Changing a nanobody against chloroplast translation initiation factor IF-1

The target, chloroplastic translation initiation factor IF-1 from Cupressales: MSTKKNFVTVEGVVTIAYPNGMFLVHLDNDIDVLTVVSGKIRYRTIRVVPGDRVTVELPLYDLSKGRIIYRHPVKRNDDDDFISATDQY

The starting nanobody: QVQLQESGGGLVQPGGSLRLSCAASGFTLGDFSASWVRQAPGEGREWVSSIFAGGGPTYYADSVKGRFTIARDNVKNTLYLLMDSLKSDDTAVYYCARHDVAAGQTSWGQGTQVTVSS

The two are predicted to dock like this:
Amino acid sequence: MSTKKNFVTVEGVVTIAYPNGMFLVHLDNDIDVLTVVSGKIRYRTIRVVPGDRVTVELPLYDLSKGRIIYRHPVKRNDDDDFISATDQY
Amino acid sequence: QVQLQESGGGLVQPGGSLRLSCAASGFTLGDFSASWVRQAPGEGREWVSSIFAGGGPTYYADSVKGRFTIARDNVKNTLYLLMDSLKSDDTAVYYCARHDVAAGQTSWGQGTQVTVSS
């Protein structure tokens, strides 16, 4: 909605889903970032799993605080094969 | 032990130039994203510039775009902020930061004072 200053968005692939609701994302610029999902993703009950392509929002003043703001659609036949090492969440 | 030590600040006239340095020890600086922030007297912290790990992209606040350049020298394990066309509004303590983005943690230096005054 509103323009956010001092943030950058970078796409990446989720590599690890942690039990505490955090996700490790390997960004397209070859760094790993620890993230949480945005409130919008949680509100819409969008499940994020390893292998998903996501957009991560990073505050430029603290790049250690990344947040997944969008899960990109993937054409997949019949499944949700990427289950985290813990429960569905 | 992770340490960041800023230097290169000082008194400079408007329109002048300075190069700030942030010497890193206890870790390899190029493996981490890094930032410069500043804090003027009586103000909150203001983000200035960031550089991503490796040879990644650089970013600048609108207030410094075109005047400041962030750079990293991996041989000297040092982060730089090259400041040109300095204005009185640039007066602040400048801090460098290391962002361990995989661990979700940031480490800060102690700061270096930059004063732009005639």
């Amino acid at each position: 909605m509103s323009t956010k200053k001092n943030f950058v968005t970078v796409e990446g692939v989720v590599t690890i889903a942690y039990p505490n609701g955090m996700f490790l994302v390997h960004l397209d610029n070859d760094i790993d970032v620890l993230t949480v999902v945005s409130g919008k993703i949680r509100y819409r009950t969008i499940r994020v799993v390893p292998g998903d392509r996501v957009t991560v929002e990073l505050p430029l003043y603290d790049l250690s605080k990344g947040r997944i703001i969008y899960r990109h659609p993937v054409k997949r036949n019949d499944d949700d094969d990427f289950i985290s090492a813990t429960d569905q969440y | 032990q992770v340490q960041l030590q800023e230097s290169g600040g000082g008194l400079v006239q408007p329109g002048g130039s300075l190069r700030l340095s942030c010497a890193a020890s206890g870790f390899t600086l190029g493996d981490f994203s890094a930032s410069w922030v500043r804090q003027a007297p009586g103000e909150g912290r203001e983000w200035v510039s960031s550089i991503f790990a490796g040879g990644g992209p650089t970013y600048y606040a609108d207030s410094v775009k075109g005047r400041f350049t962030i750079a990293r020298d991996n041989v000297k394990n040092t982060l730089y902020l090259l400041m040109d066309s300095l204005k009185s509004d640039d007066t602040a303590v400048y801090y460098c930061a290391r962002h361990d983005v995989a661990a979700g943690q940031t480490s800060w230096g102690q700061g270096t004072q930059v004063t732009v005054s005639s």

The site spans target strands bearing Val8, Ile31 to Leu34 and Leu58, and a loop running from Leu60 through Ser64. The nanobody's Ser35, Trp47 and Ser50 hydrogen-bond to the backbone of target Leu60, its CDR2 aromatics cover hydrophobic side chains, and its CDR3 meets both strand and loop. Numbering is sequential along each chain, not by an antibody scheme.

All structures and binding changes here are computed predictions, not observations. Each round alters the best design so far, called the reference.

Round 1. Binder Ser35, in CDR1, hydrogen-bonds to the backbone of target Leu60. What does S35W do?

Prediction: The modelled interaction gets weaker, and no reliable pose emerges. Tryptophan lacks the serine hydroxyl and is probably too bulky to sit so near the target backbone.

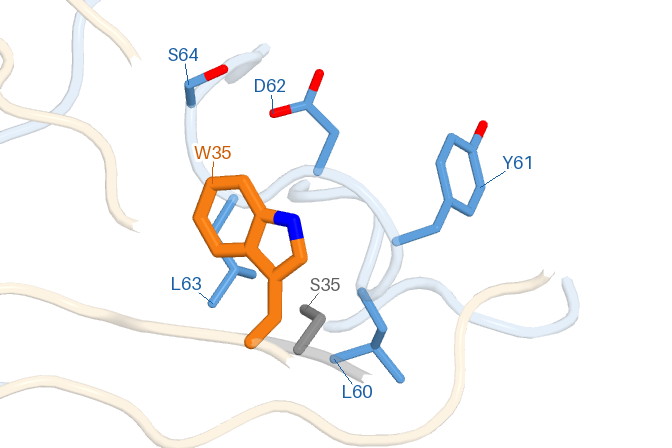
S35W beside target Leu60 to Ser64, with the old side chain gray, the new one orange and target residues blue. Each close-up shows one of several predicted models, with close polar atoms joined by dashes; a bond that most other predictions lack is treated as absent in the text.

Round 2. In CDR2, Phe52 rests against target Val8, Asn29, Ile31, Leu58 and Leu63, and Tyr59 against target Val8 and Leu60. How does F52Q with Y59S fare?

Prediction: The pair is predicted to be deleterious, leaving the binder's placement uncertain. Smaller polar groups presumably cover this greasy patch poorly, though the two effects cannot be separated.

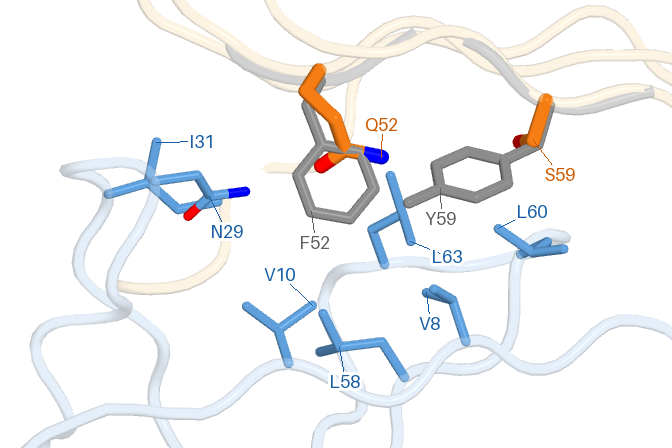
F52Q and Y59S laid onto the earlier pose, near target Val8, Ile31, Leu58, Leu60 and Leu63.

Round 3. Gly104, in CDR3, only grazes target Leu34 and Ser64. What follows from G104R?

Prediction: The modelled interface improves, and G104R joins the reference. Arg104 lies against target Met22, Leu34, Val36 and Lys65 and hydrogen-bonds to the backbones of Leu34 and Gly66. These gains apparently outweigh the like charge of Lys65 and a lost contact between binder Phe52 and target Ile31.

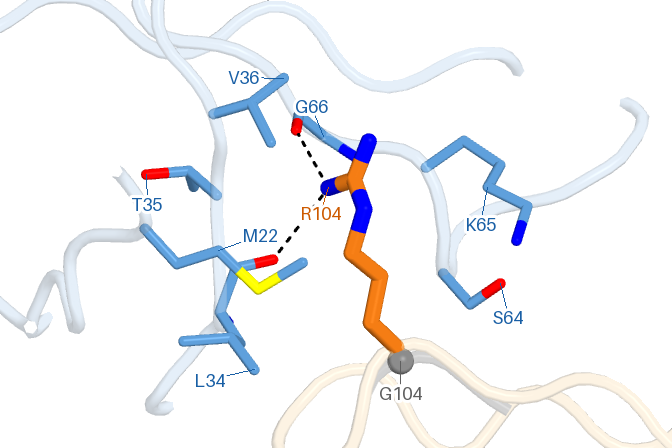
G104R among target Met22, Leu34, Val36, Lys65 and Gly66.

Round 4. Ala53, in CDR2, has no lasting contact with the target. What would you expect of A53P?

Prediction: The change is predicted to be neutral and is not kept. Proline reaches target Ile31, but binder Ser35 loses its hydrogen bond to target Leu60, so gain and loss may cancel.

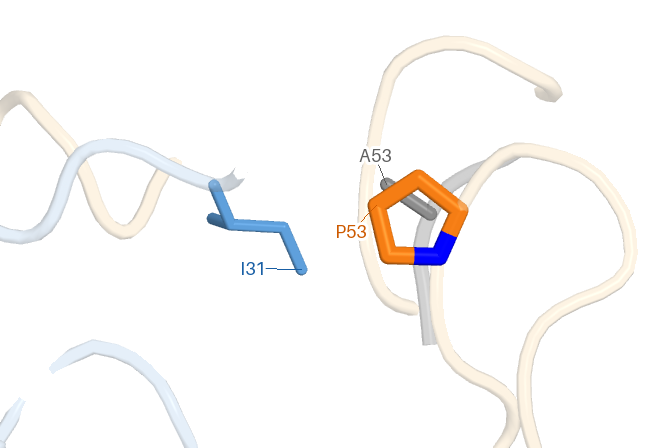
A53P beside target Ile31.

Round 5. Binder Arg104 touches target Met22, Leu34, Val36 and Lys65 and bonds to the nearby backbone. What happens with R104V?

Prediction: The variant is less likely to bind, by the model, and has no dependable pose. Valine is hydrophobic, but probably too short to span this surface, and its side chain cannot hydrogen-bond.

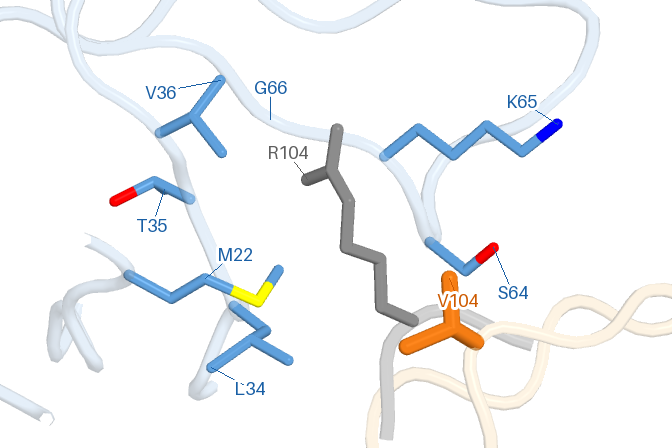
R104V near target Met22, Leu34, Val36 and Lys65.

Round 6. In CDR3, His99 hydrogen-bonds to target Asp62 and contacts it and Leu63, while binder Arg104 occupies the target's Met22 and Leu34 patch. What comes of H99L with R104E?

Prediction: The modelled interface deteriorates sharply, with no trustworthy arrangement to inspect. Leucine cannot make the histidine's bond, and glutamate cannot donate hydrogen bonds as arginine does. Either or both could be responsible.

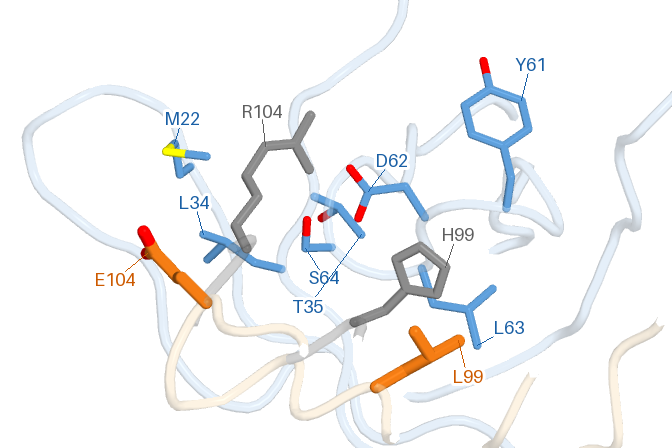
H99L and R104E with target Met22, Leu34, Asp62 and Leu63.

Round 7. Asp100, in CDR3, just brushes target Ser64. How does D100Q compare?

Prediction: The modelled interaction is about as strong, and the reference stands. Glutamine has the same faint contact, suggesting that the charge here matters little.

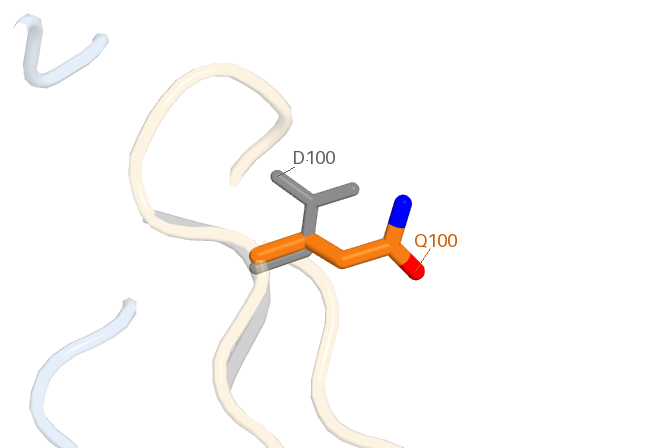
D100Q, with no target residue close enough to draw.

Round 8. Binder Ala102 now lightly touches target Asp32, Val33 and Leu34, and binder Gln105 skims target Ser64. What about A102W with Q105L?

Prediction: Together they are predicted to be strongly deleterious, and the pose is unresolved. Tryptophan might crowd the target strand, but no contacts establish this, and leucine may share the blame.

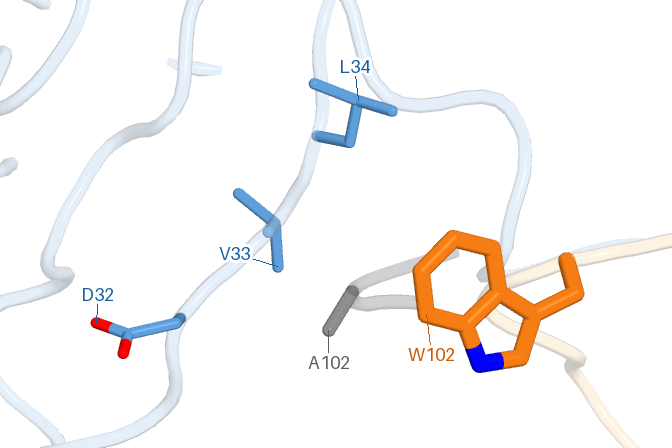
A102W laid onto the earlier pose, beside target Asp32, Val33 and Leu34.

Round 9. Thr106, in CDR3, hydrogen-bonds to target Asp62 and Ser64. Where does T106D lead?

Prediction: The modelled interaction weakens. Aspartate keeps the Ser64 bond but sets a negative charge beside Asp62. Binder Ser35 and Ser50 lose their bonds to target Leu60, and binder Ser33 leaves target Leu63, as though repulsion disturbs the fit along the whole loop.

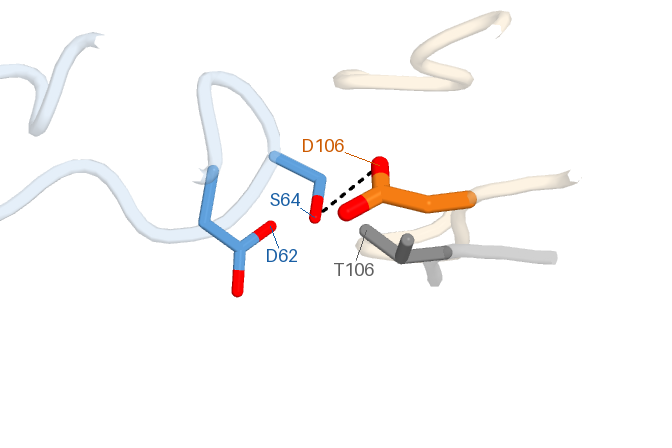
T106D beside target Asp62 and Ser64.

Round 10. Binder Ala103 scarcely meets target Leu34, which binder Arg104 both lies against and hydrogen-bonds to. What do A103I and R104D do together?

Prediction: Binding becomes much less likely, by the model, and no pose is convincing. Short, acidic aspartate seems a poor substitute for arginine, although isoleucine's part is unknown.

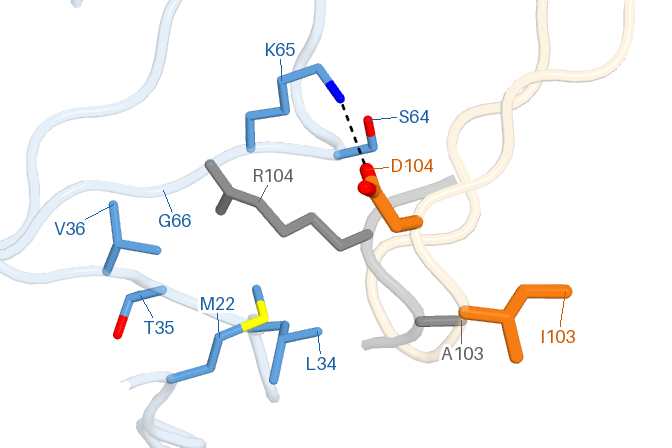
A103I and R104D near target Met22, Leu34, Val36 and Lys65.

Round 11. Ser50, in CDR2, bonds to the target backbone at Leu60, as binder Arg104 does at Leu34 and Gly66. How does S50N with R104Q turn out?

Prediction: The modelled interface deteriorates greatly, and the binder cannot be placed with certainty. Both new amides can hydrogen-bond, so the trouble may lie in their length and geometry.

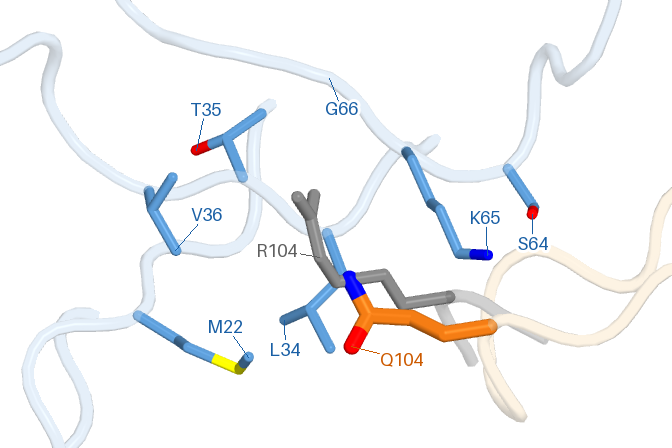
R104Q near target Met22, Leu34 and Gly66.

Round 12. Binder Arg104 stretches across target Met22, Leu34, Val36 and Lys65. What is the effect of R104Y?

Prediction: The swap is predicted to be neutral, and arginine stays. Tyrosine covers the same target residues plus Ser64, with a backbone hydrogen bond to Lys65 replacing the bonds to Leu34 and Gly66. A large side chain with a flat end seems to matter more than positive charge.

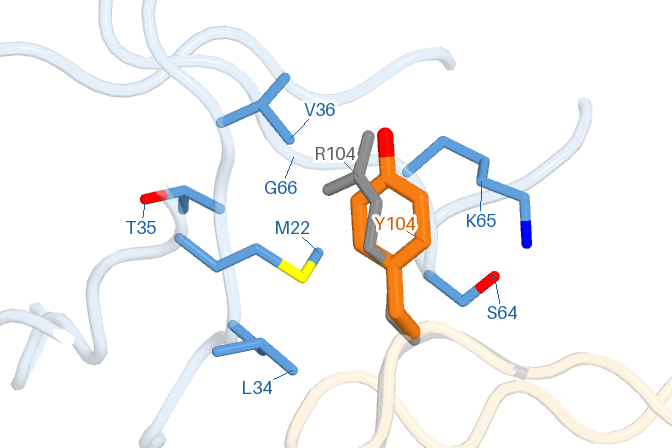
R104Y among target Met22, Leu34, Val36, Ser64 and Lys65.

Round 13. Binder Ser50 bonds to the backbone of target Leu60, and binder Asp100 grazes target Ser64. What results from S50N with D100S?

Prediction: The modelled interaction gets far weaker, without a reliable pose. Since position 100 tolerates glutamine, suspicion falls on asparagine crowding Leu60, but S50N is not tested alone.

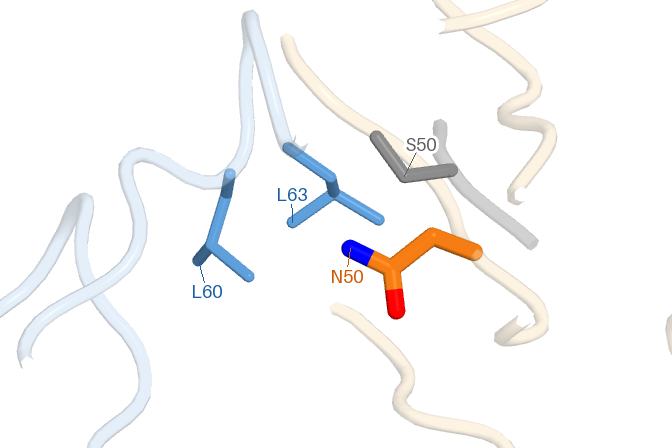
S50N beside target Leu60 and Leu63.

Round 14. Binder Arg104 holds the target patch around Met22, Leu34 and Gly66. What does R104Q do by itself?

Prediction: It is predicted to be deleterious, though less so than with S50N, which implies that S50N does its own harm. Glutamine contacts only target Leu34. Despite minor gains elsewhere, binder His99 loses its bond to target Asp62, and binder Val101 loses its backbone bond to Leu34 and its contact with target Leu63. Arginine may therefore brace the rest of CDR3.

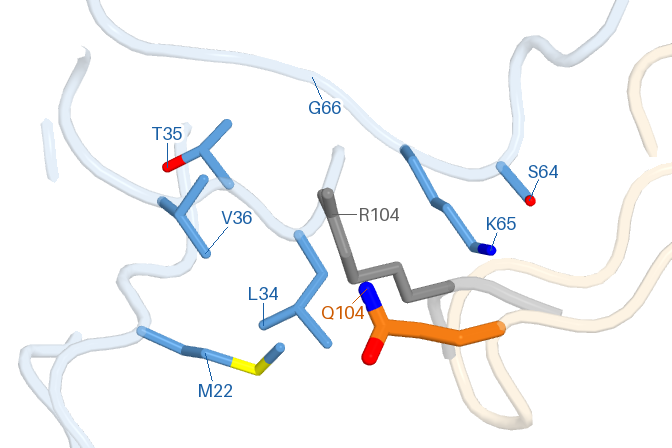
R104Q with target Met22, Leu34, Val36 and Lys65.

Round 15. Binder Ala102 has only glancing contact with target Asp32 to Leu34, as binder Gln105 has with target Ser64. What about A102I with Q105E?

Prediction: The modelled interface improves greatly, and both changes enter the reference. Ile102 settles against target Asp32 and Val33, while Glu105 merely brushes target Ser64 and Lys65. Binder Phe52 regains target Ile31, although binder Val101 and Arg104 let go of target Ser64 and Val36, respectively. Branched isoleucine may suit the strand pairing, and glutamate may attract Lys65, but neither can be credited alone.

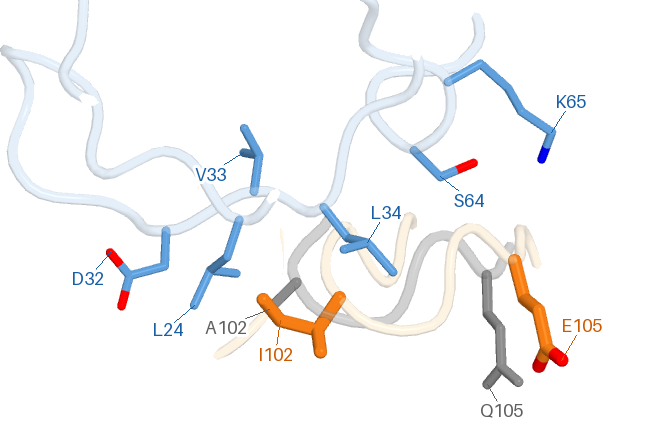
A102I and Q105E with target Asp32, Val33, Ser64 and Lys65.

Round 16. Binder Arg104 now contacts target Met22, Leu34 and Lys65, with backbone bonds at Leu34, Lys65 and Gly66, while binder Glu105 skims Ser64 and Lys65. What follows from R104G with E105R?

Prediction: By the model, this variant is far less likely to bind. Both new residues only graze target Ser64, and binder Ile102 loses target Val33, although binder Val101 gains some contact. An arginine one position along apparently cannot replace the one removed.

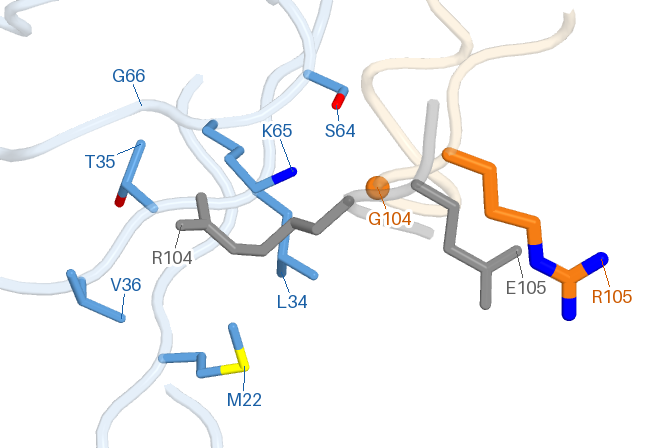
R104G and E105R near target Met22, Leu34, Ser64 and Lys65.

Round 17. Val101, in CDR3, sits against target Val33 and Leu63 and pairs backbone to backbone with Leu34. How does V101M fare?

Prediction: The modelled interaction gets stronger, and V101M is carried forward. Methionine keeps those contacts and adds target Ile31 and Leu58, though binder Ile102 loses Val33. Its longer, flexible chain probably fills hydrophobic space beyond valine's reach.

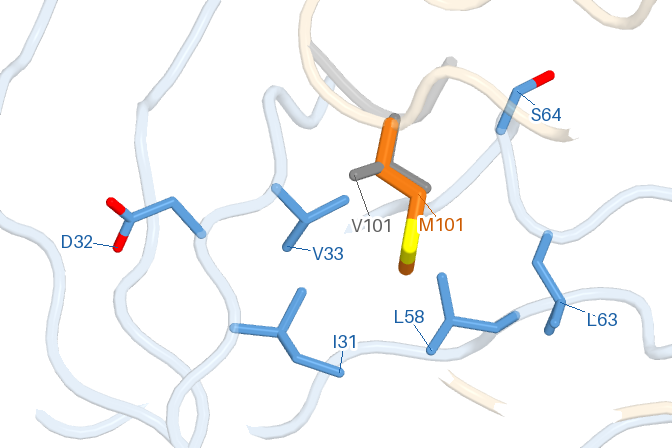
V101M among target Ile31, Val33, Leu58 and Leu63.

Round 18. Binder His99 now rests against target Asp62, Leu63 and Ser64. What happens with H99E?

Prediction: The modelled interface deteriorates. Glutamate still touches Leu63 but brings its charge close to Asp62, and binder Ser33, Ser35 and Trp47 lose contacts with target Leu63, Leu60 and Asn6, respectively. As with T106D, repulsion is the likely cause.

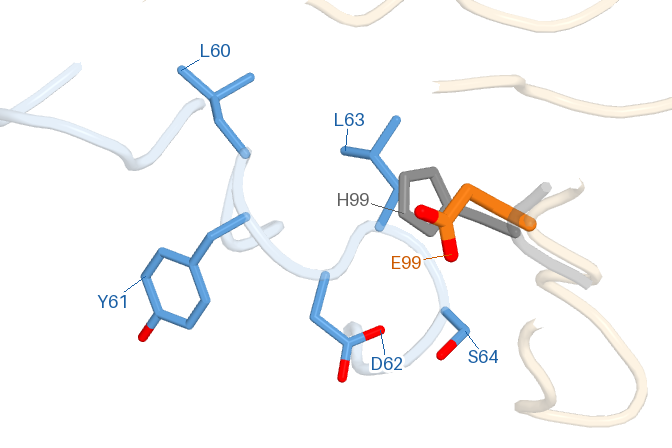
H99E beside target Leu60 to Ser64.

Round 19. Binder Ile102 leans on target Asp32. What would you expect of I102R?

Prediction: The change is predicted to be neutral, so isoleucine remains. Arginine forms a salt bridge with Asp32 and touches target Leu24, while binder Arg104 trades target Met22 for Val36. The new ion pair may only just repay the cost of shedding water and losing isoleucine.

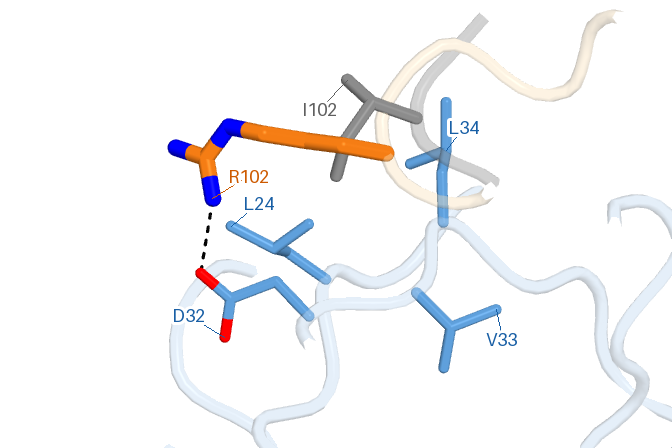
I102R near target Leu24 and Asp32.

The best design overall carries V101M, A102I, G104R and Q105E: QVQLQESGGGLVQPGGSLRLSCAASGFTLGDFSASWVRQAPGEGREWVSSIFAGGGPTYYADSVKGRFTIARDNVKNTLYLLMDSLKSDDTAVYYCARHDMIARETSWGQGTQVTVSS

It is much more likely to bind than the starting nanobody, by the model, and its interface is predicted with confidence.

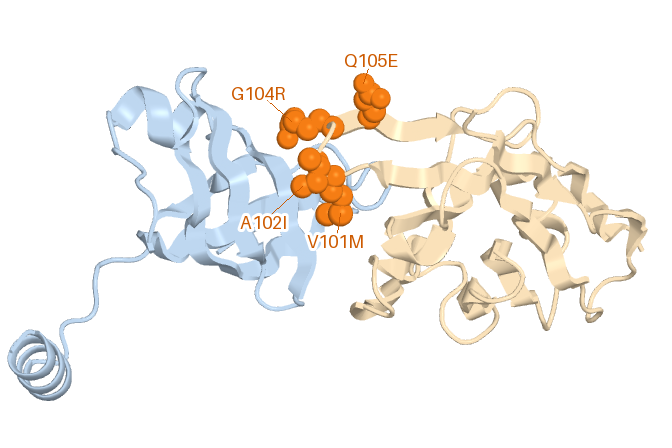
The final complex, with the target pale blue, the binder pale orange and the side chains changed by V101M, A102I, G104R and Q105E as orange spheres.

What, then, does this target want from a binder? The predictions favor keeping small hydroxyl side chains at binder positions 35 and 50, which join Trp47 in holding the backbone of target Leu60, and keeping the aromatic pair at 52 and 59 over the hydrophobic patch. In CDR3 they favor a long hydrophobic residue at 101 and a large one at 104, arginine or tyrosine, that reaches target Met22, Leu34 and Lys65. Binder Ile102 and Glu105 are favored as a pair, with arginine an equal alternative at 102.

They disfavor acids in place of binder His99 or Thr106, both beside target Asp62, along with extra bulk at 35 or 50, shorter side chains at 104, and the combination of tryptophan at 102 with leucine at 105.